Designing a nanobody against a divalent cation tolerance protein

The surface this nanobody covers on its target, a divalent cation tolerance protein, is formed by two helices and their adjoining loops.

Target: MFSICYVTTPTMIVASTLSKILVQNRRVAACVNIVPSVTSVYEWEGELKEDTECLMIIKTQTSRVKDIIELVKANHPYDCPEIISMPMGEGYVPYLDWISQKTGSRIG

Starting binder: QVQLVESGGGLVQAGGSLRLSCAASGSISNILLMGWYRQAPGKQRELVAAINSDGTLEYADSVKGRFTLSRDNAKNTVYLQMNSLKPEDTAVYYCNVISGRKYWGQGTQVTVSS

Computed backbone of the complex, before any changes:
């Protein structure tokens, strides 16, 4: 089972640093695509907010999503960062196999 | 255990300068990112400047051209030179280190009077 995680960061340097932790140091994600500029639009305390942020698109096994949440929480500059996940649907099998290889097997 | 020792804050008149420093001490390995955030009352913490392990620098748009971040690799210390200070720069400035987990300094107050 495979999942995509979305994480927003305030800047590119934070996104790059988190990606290195997830992909290289801890190997809990196979790949992170970084969208360098997204506009986050939301209402907060009656005020419309528009923030410019970076979006991390994280490809991994579903079993590693909890580890990703913990690592992002531990290293993200905000106390309550945006971290969400969704299950992958159908995918190209060799790529999915590569995700499994890069993130190892973990049940938990 | 890692300790971040911050110094250099204070009260300054608009147009003035301050230099902040942050030294990471203790057993710390694999420093991936060092830098400064700031938080004004009632506002969200925002990045001011950061440098990663390969020397890439990033600055908030609001401080570009006025603030300069530098690093002394031998001392695991970063410096933030703040020139042409404005009342809008008034905030608590926090040192941040990322090394597989995040570390924050205790914060140092910078107050810019008009």
């Amino acid at each position: 089972m495979f999942s995509i995680c979305y994480v927003t960061t305030p800047t590119m340097i934070v996104a790059s640093t988190l990606s290195k932790i997830l992909v290289q140091n801890r190997r809990v994600a196979a790949c992170v695509n970084i969208v360098p500029s997204v506009t986050s639009v939301y209402e907060w305390e009656g005020e419309l907010k528009e923030d410019t942020e970076c979006l991390m698109i994280i490809k991994t096994q579903t079993s590693r999503v909890k580890d990703i949440i913990e690592l992002v929480k531990a290293n993200h500059p905000y106390d309550c960062p945006e971290i969400i996940s969704m299950p992958m649907g159908e995918g190209y099998v060799p790529y999915l196999d590569w995700i499994s290889q890069k993130t190892g097997s973990r049940i938990g | 255990q890692v300790q971040l020792v911050e110094s250099g804050g204070g009260l300054v008149q608009a147009g003035g300068s301050l230099r902040l420093s942050c030294a990471a001490s203790g057993s710390i390995s694999n420093i991936l990112l060092m830098g400064w955030y700031r938080q004004a009352p009632g506002k969200q913490r925002e990045l001011v400047a950061a440098i990663n392990s390969d020397g890439t620098l990033e600055y908030a748009d609001s401080v570009k051209g006025r603030f300069t971040l530098s690093r002394d690799n031998a001392k695991n210390t970063v410096y933030l030179q703040m020139n042409s200070l404005k009342p809008e720069d008034t905030a608590v400035y926090y040192c941040n280190v990322i090394s597989g987990r995040k570390y924050w300094g205790q914060g140092t107050q910078v107050t810019v009077s008009s």

Numbering is sequential along each chain, without an antibody scheme. One target helix presents Ile13, Thr17, Lys20 and Ile21 to the binder's CDR1 and CDR2 loops. The other ends at Ala74 and Asn75, facing CDR3, while the binder's framework rests on target Thr11 and Pro77.

All structures and binding effects here are computed, not measured. Each variant is built on the best design so far and compared with it, and its substitutions are kept only where stated.

The first variant combines L33H, I51V and G100Y. Binder Leu33 packs on target Ile13 and Thr17, Ile51 grazes Ile13, and the Gly100 backbone hydrogen-bonds to target Asn75. The predicted binding verdict is strongly unfavorable. No reliable pose emerges. Polar histidine may suit Ile13 poorly, but any of the substitutions could be responsible.

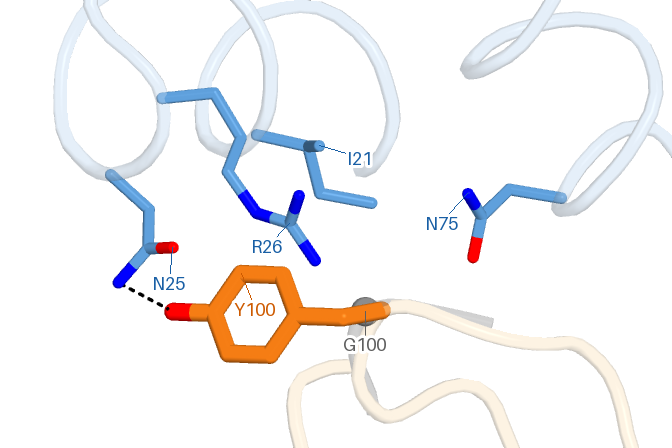
G100Y near target Ile21, Asn25 and Asn75, with old side chains gray, new ones orange and target residues blue. Only one of the repeated predictions is pictured each time, with dashes for its possible hydrogen bonds; the discussion ignores those that don't recur across predictions.

Next come N30F in CDR1, where asparagine brushes target Asn25, L32N, where leucine packs on target Lys20 and Ile21, and R101N, where the backbone hydrogen-bonds to target Asn75. Predicted binding goes up, and all three are kept. Phe30 finds no steady partner, Asn32 retains only Ile21, and CDR3 loosens its hold on Asn75, so the contacts leave the gain unexplained.

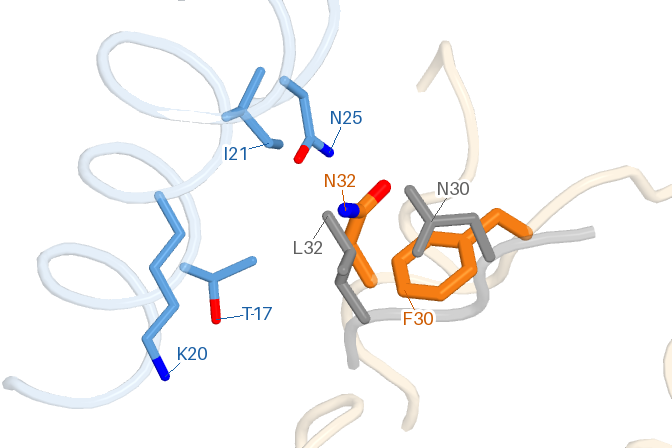
L32N and N30F near target Lys20, Ile21 and Asn25.

I98L, G100Q and N101R all lie in CDR3, where Ile98 packs on target Asn75 and the other two residues skim Ala74 and Asn75. Once they are made, the binder is expected to grip far more loosely. Without a dependable pose, the cause is unclear.

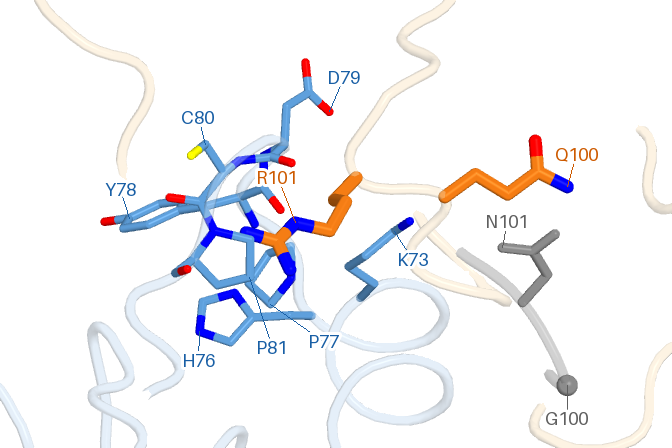
N101R and G100Q, overlaid on the earlier pose, near target Lys73 and His76 through Pro81.

The following variant makes only G100Q and N101R, at those same lightly touching positions. Introducing them sharply decreases predicted affinity. Both new residues remain marginal, while binder Leu33 loses target Thr17. The pair thus does harm without I98L, perhaps by shifting how the binder sits.

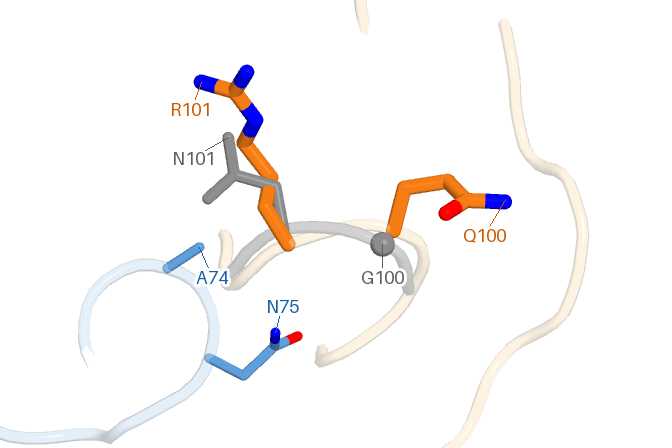
N101R and G100Q beside target Ala74 and Asn75.

D54E lengthens a CDR2 aspartate that forms a salt bridge with target Lys20, and I98L reshapes the side chain on target Asn75. The computed verdict is unfavorable. Both contacts survive, so they offer no explanation.

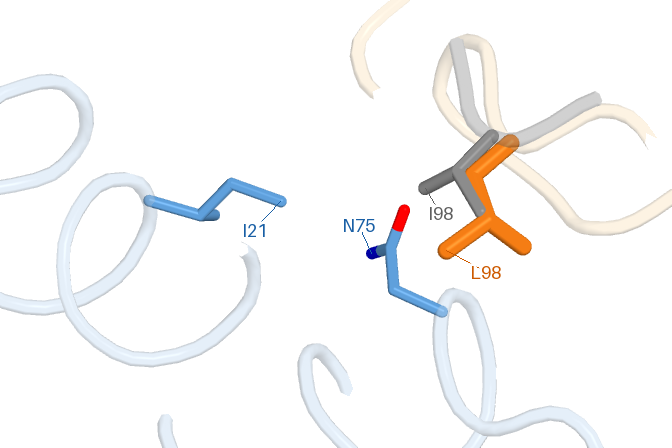
I98L near target Ile21 and Asn75.

Now take N32D, D54Y and N101R. Binder Asn32 lies on target Ile21, Asp54 pairs with Lys20, and Asn101 skims Ala74 and Asn75. Predicted binding rises, and all three carry forward. Asp32 takes over the salt bridge while keeping Ile21, and Tyr54 packs on Lys20. In CDR3, Arg101 packs on Ala74 and Lys102 regains Asn75. Lysine offers both a charged tip and a greasy stem, so an acid and a ring plausibly suit it, though no substitution is tested alone.

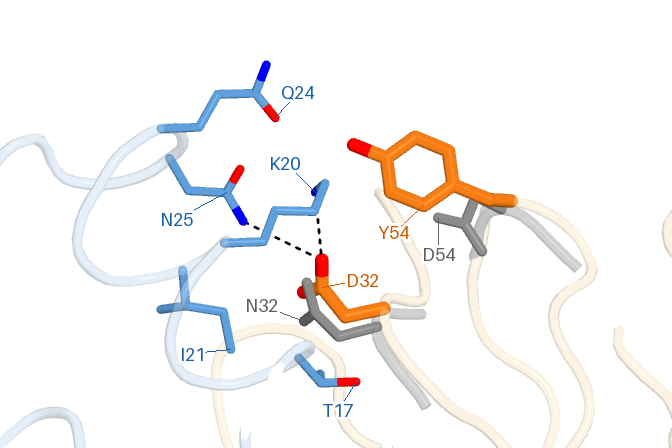
N32D and D54Y near target Lys20, Ile21 and Asn25.

I98L, S99A and G100Q alter an isoleucine on target Asn75, a serine with no steady contact, and a glycine grazing Asn75. With these made, the modelled grip is about as tight as before, and the best design so far stands. Their contacts are unchanged. Elsewhere, binder Asn52 gains a hydrogen bond to target Thr17, while Asp32 loses its salt bridge and Glu58 its bond to target Thr11, changes that may offset each other.

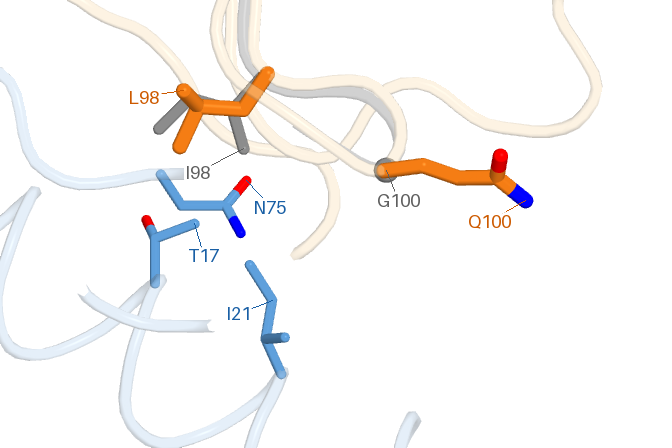
I98L and G100Q near target Thr17, Ile21 and Asn75.

S99A and G100Q, at the edge of the interface, are next joined by L33M, replacing the leucine on target Ile13 and Thr17. Introducing this set greatly lowers predicted affinity, and no convincing pose results. Flexible methionine may fit less snugly than branched leucine, although the absence of I98L also separates this variant from the previous one.

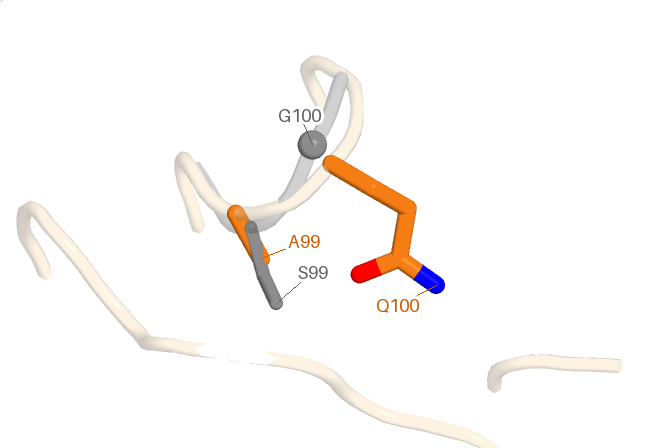
G100Q and S99A, overlaid on the earlier pose, with no target residue close enough to draw.

L33E changes that leucine again, alongside E58Y. Binder Glu58, in CDR2, packs on target Ile13 and hydrogen-bonds to its backbone and to Thr11. The predicted verdict is heavily unfavorable, with no trustworthy pose. A charge against Ile13 is probably costly, and tyrosine is unlikely to reproduce glutamate's bonds.

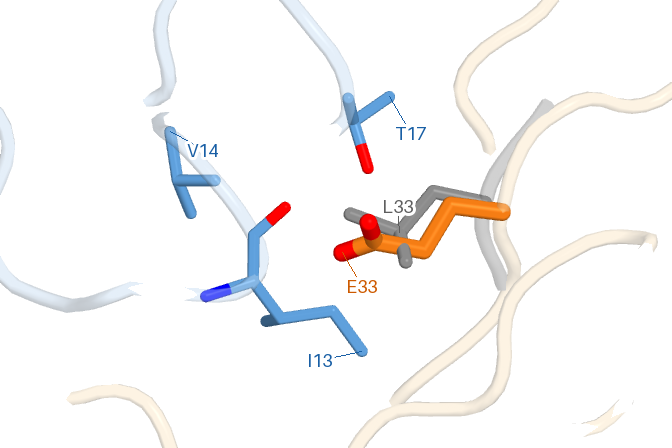
L33E, overlaid on the earlier pose, near target Ile13, Val14 and Thr17.

E58T shortens the side chain reaching target Thr11 and Ile13, while R101Q replaces the arginine on target Ala74. Computed binding falls steeply. The pose is uncertain, but threonine may be too short to reach the target backbone.

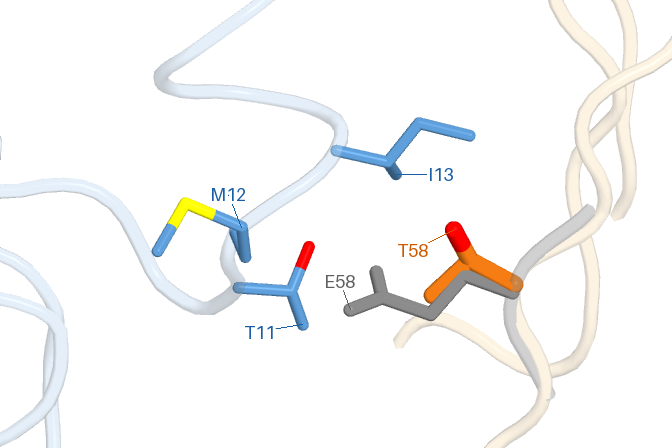
E58T, overlaid on the earlier pose, near target Thr11, Met12 and Ile13.

T56G removes a CDR2 side chain that barely meets target Ile13, and I98L again changes the residue on target Asn75. Once both are made, the binder is predicted to grip more tightly, and both are kept. Their own contacts are unchanged. Binder Asn52 gains a hydrogen bond to target Thr17, Glu58 trades Thr11 for the Met12 backbone, and Asp32 loses its salt bridge. Glycine may let CDR2 settle against the helix, though similar shifts appeared with I98L earlier, so the credit is unresolved.

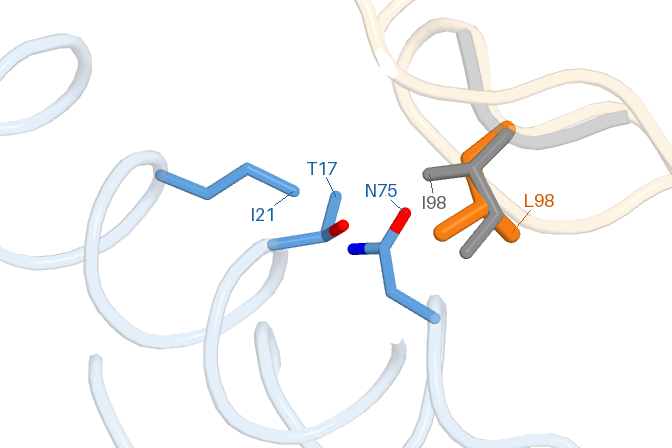
I98L near target Thr17, Ile21 and Asn75.

E58L and R101I put hydrocarbon side chains in place of the glutamate bonded to the target's Met12 and Ile13 backbone and the arginine on Ala74. Introducing them greatly reduces expected affinity, leaving no credible pose. Leucine's side chain cannot form hydrogen bonds, a likely contributor.

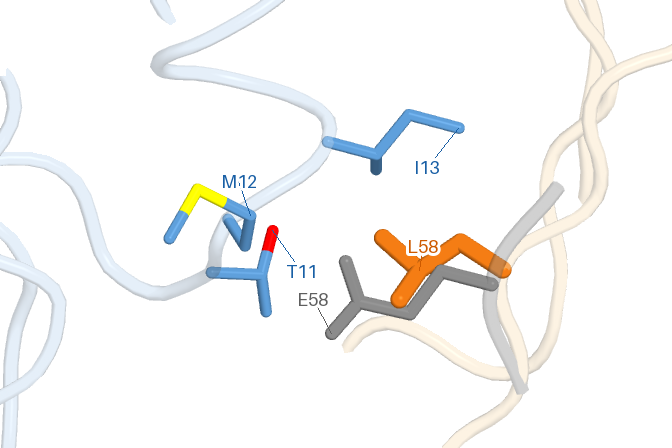
E58L, overlaid on the earlier pose, near target Thr11, Met12 and Ile13.

D32N and Y54D restore an earlier pairing. At this stage binder Asp32 packs on target Ile21, Tyr54 packs on Lys20, and both hydrogen-bond to Asn25. The modelled verdict is strongly unfavorable. No firm pose is found, but the result suggests that Asp32 and Tyr54 matter at least jointly.

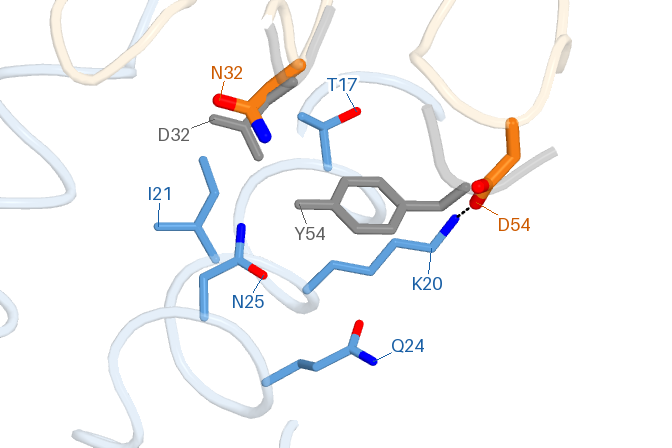
Y54D and D32N near target Lys20, Ile21 and Asn25.

D32F and Y54D change the same partners of target Asn25, now with K102R. Binder Lys102 packs along target Ala74 to His76 and hydrogen-bonds to the backbone of Lys73, Ala74, His76 and Tyr78. Predicted binding drops sharply, with no reliable pose. Arginine's broad tip may fit that backbone niche poorly, but the other substitutions could suffice.

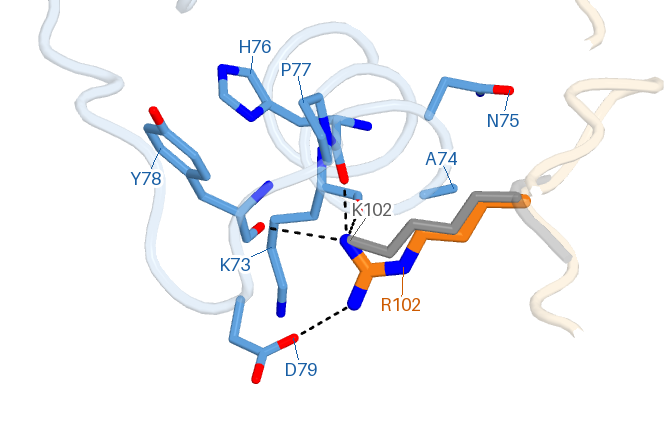
K102R near target Lys73 through Asp79.

D32F returns with A50F and N52L. Binder Asp32 meets target Ile21 and Asn25, Ala50 packs on Ile13, and Asn52 touches Ile13 and hydrogen-bonds to Thr17. With these made, the expected grip is far looser. No dependable pose remains, and both crowding and lost hydrogen bonds are plausible causes.

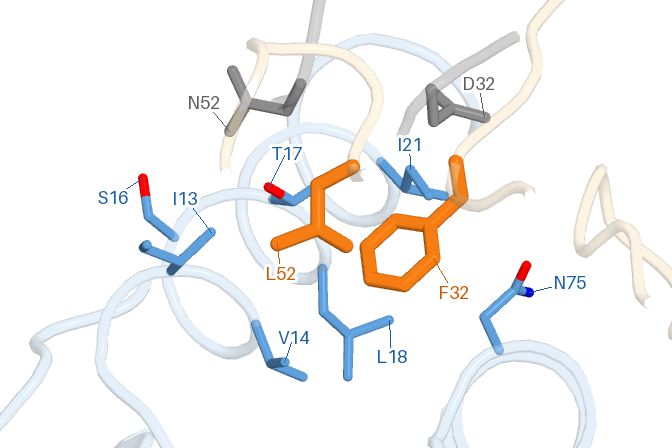
D32F and N52L near target Ile13, Thr17 and Ile21.

D32E, I51F and E58S replace the aspartate on target Ile21 and Asn25, an isoleucine grazing Ile13, and the glutamate bonded to the target backbone. Introducing them decreases predicted affinity. Phe51 stays marginal, Glu32 and Ser58 still pack but lose their hydrogen bonds, and binder Leu33 and Ala50 leave Ile13. Side-chain length probably matters for placing those bonds.

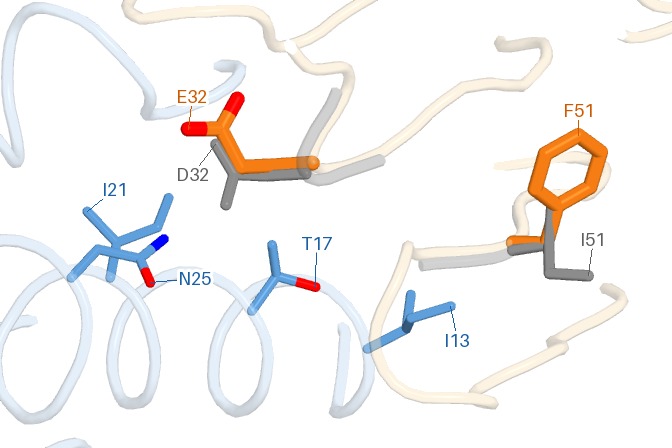
D32E and I51F near target Ile13, Ile21 and Asn25.

D32S, G56F and K102H change that same aspartate, the glycine near target Ile13, and the lysine bonded to the target's loop backbone. The computed verdict is strongly unfavorable. Phe56 adds packing on target Met12, Ile13 and Ser16, but Ser32 hardly touches the target and binder Leu33 loses Thr17. His102 packs on Asn75 through Pro77 yet bonds only to the Asn75 backbone. The added packing apparently cannot repay these losses.

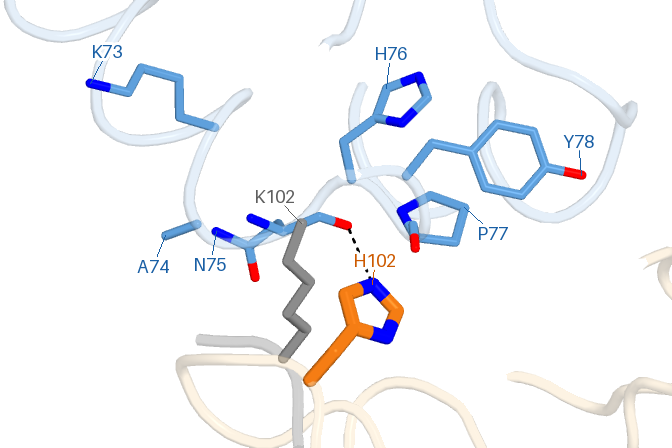
K102H near target Lys73 through Tyr78.

The best design overall carries N30F, L32D, D54Y, T56G and I98L, with Arg101 restored. It is predicted to bind far better than the start, through a confidently modelled interface.

Final binder: QVQLVESGGGLVQAGGSLRLSCAASGSISFIDLMGWYRQAPGKQRELVAAINSYGGLEYADSVKGRFTLSRDNAKNTVYLQMNSLKPEDTAVYYCNVLSGRKYWGQGTQVTVSS

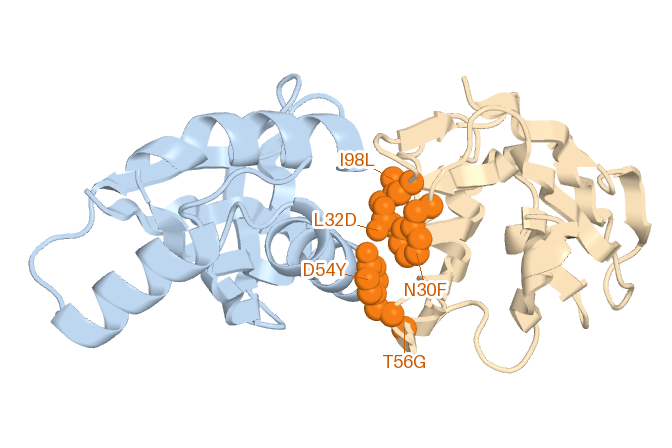
The final complex, with the target pale blue, the binder pale orange and side chains differing from the start as orange spheres.

The predictions favor compact packing around target Ile13 and Thr17 from binder Leu33, Ala50 and Asn52, with Glu58 reaching the target backbone and a small Gly56 nearby. Target Lys20, Ile21 and Asn25 suit the short acid Asp32 and the aromatic Tyr54, both hydrogen-bonding to Asn25. From target Lys73 to Tyr78, the predictions favor Lys102 for its backbone bonds, flanked by packing from binder Leu98, Arg101, Tyr37 and Trp104. They discourage replacing Leu33, Glu58 or Lys102, undoing the Asp32 and Tyr54 pair, or trading hydrogen bonds for hydrophobic bulk. Since substitutions always came in groups, these preferences remain inferences.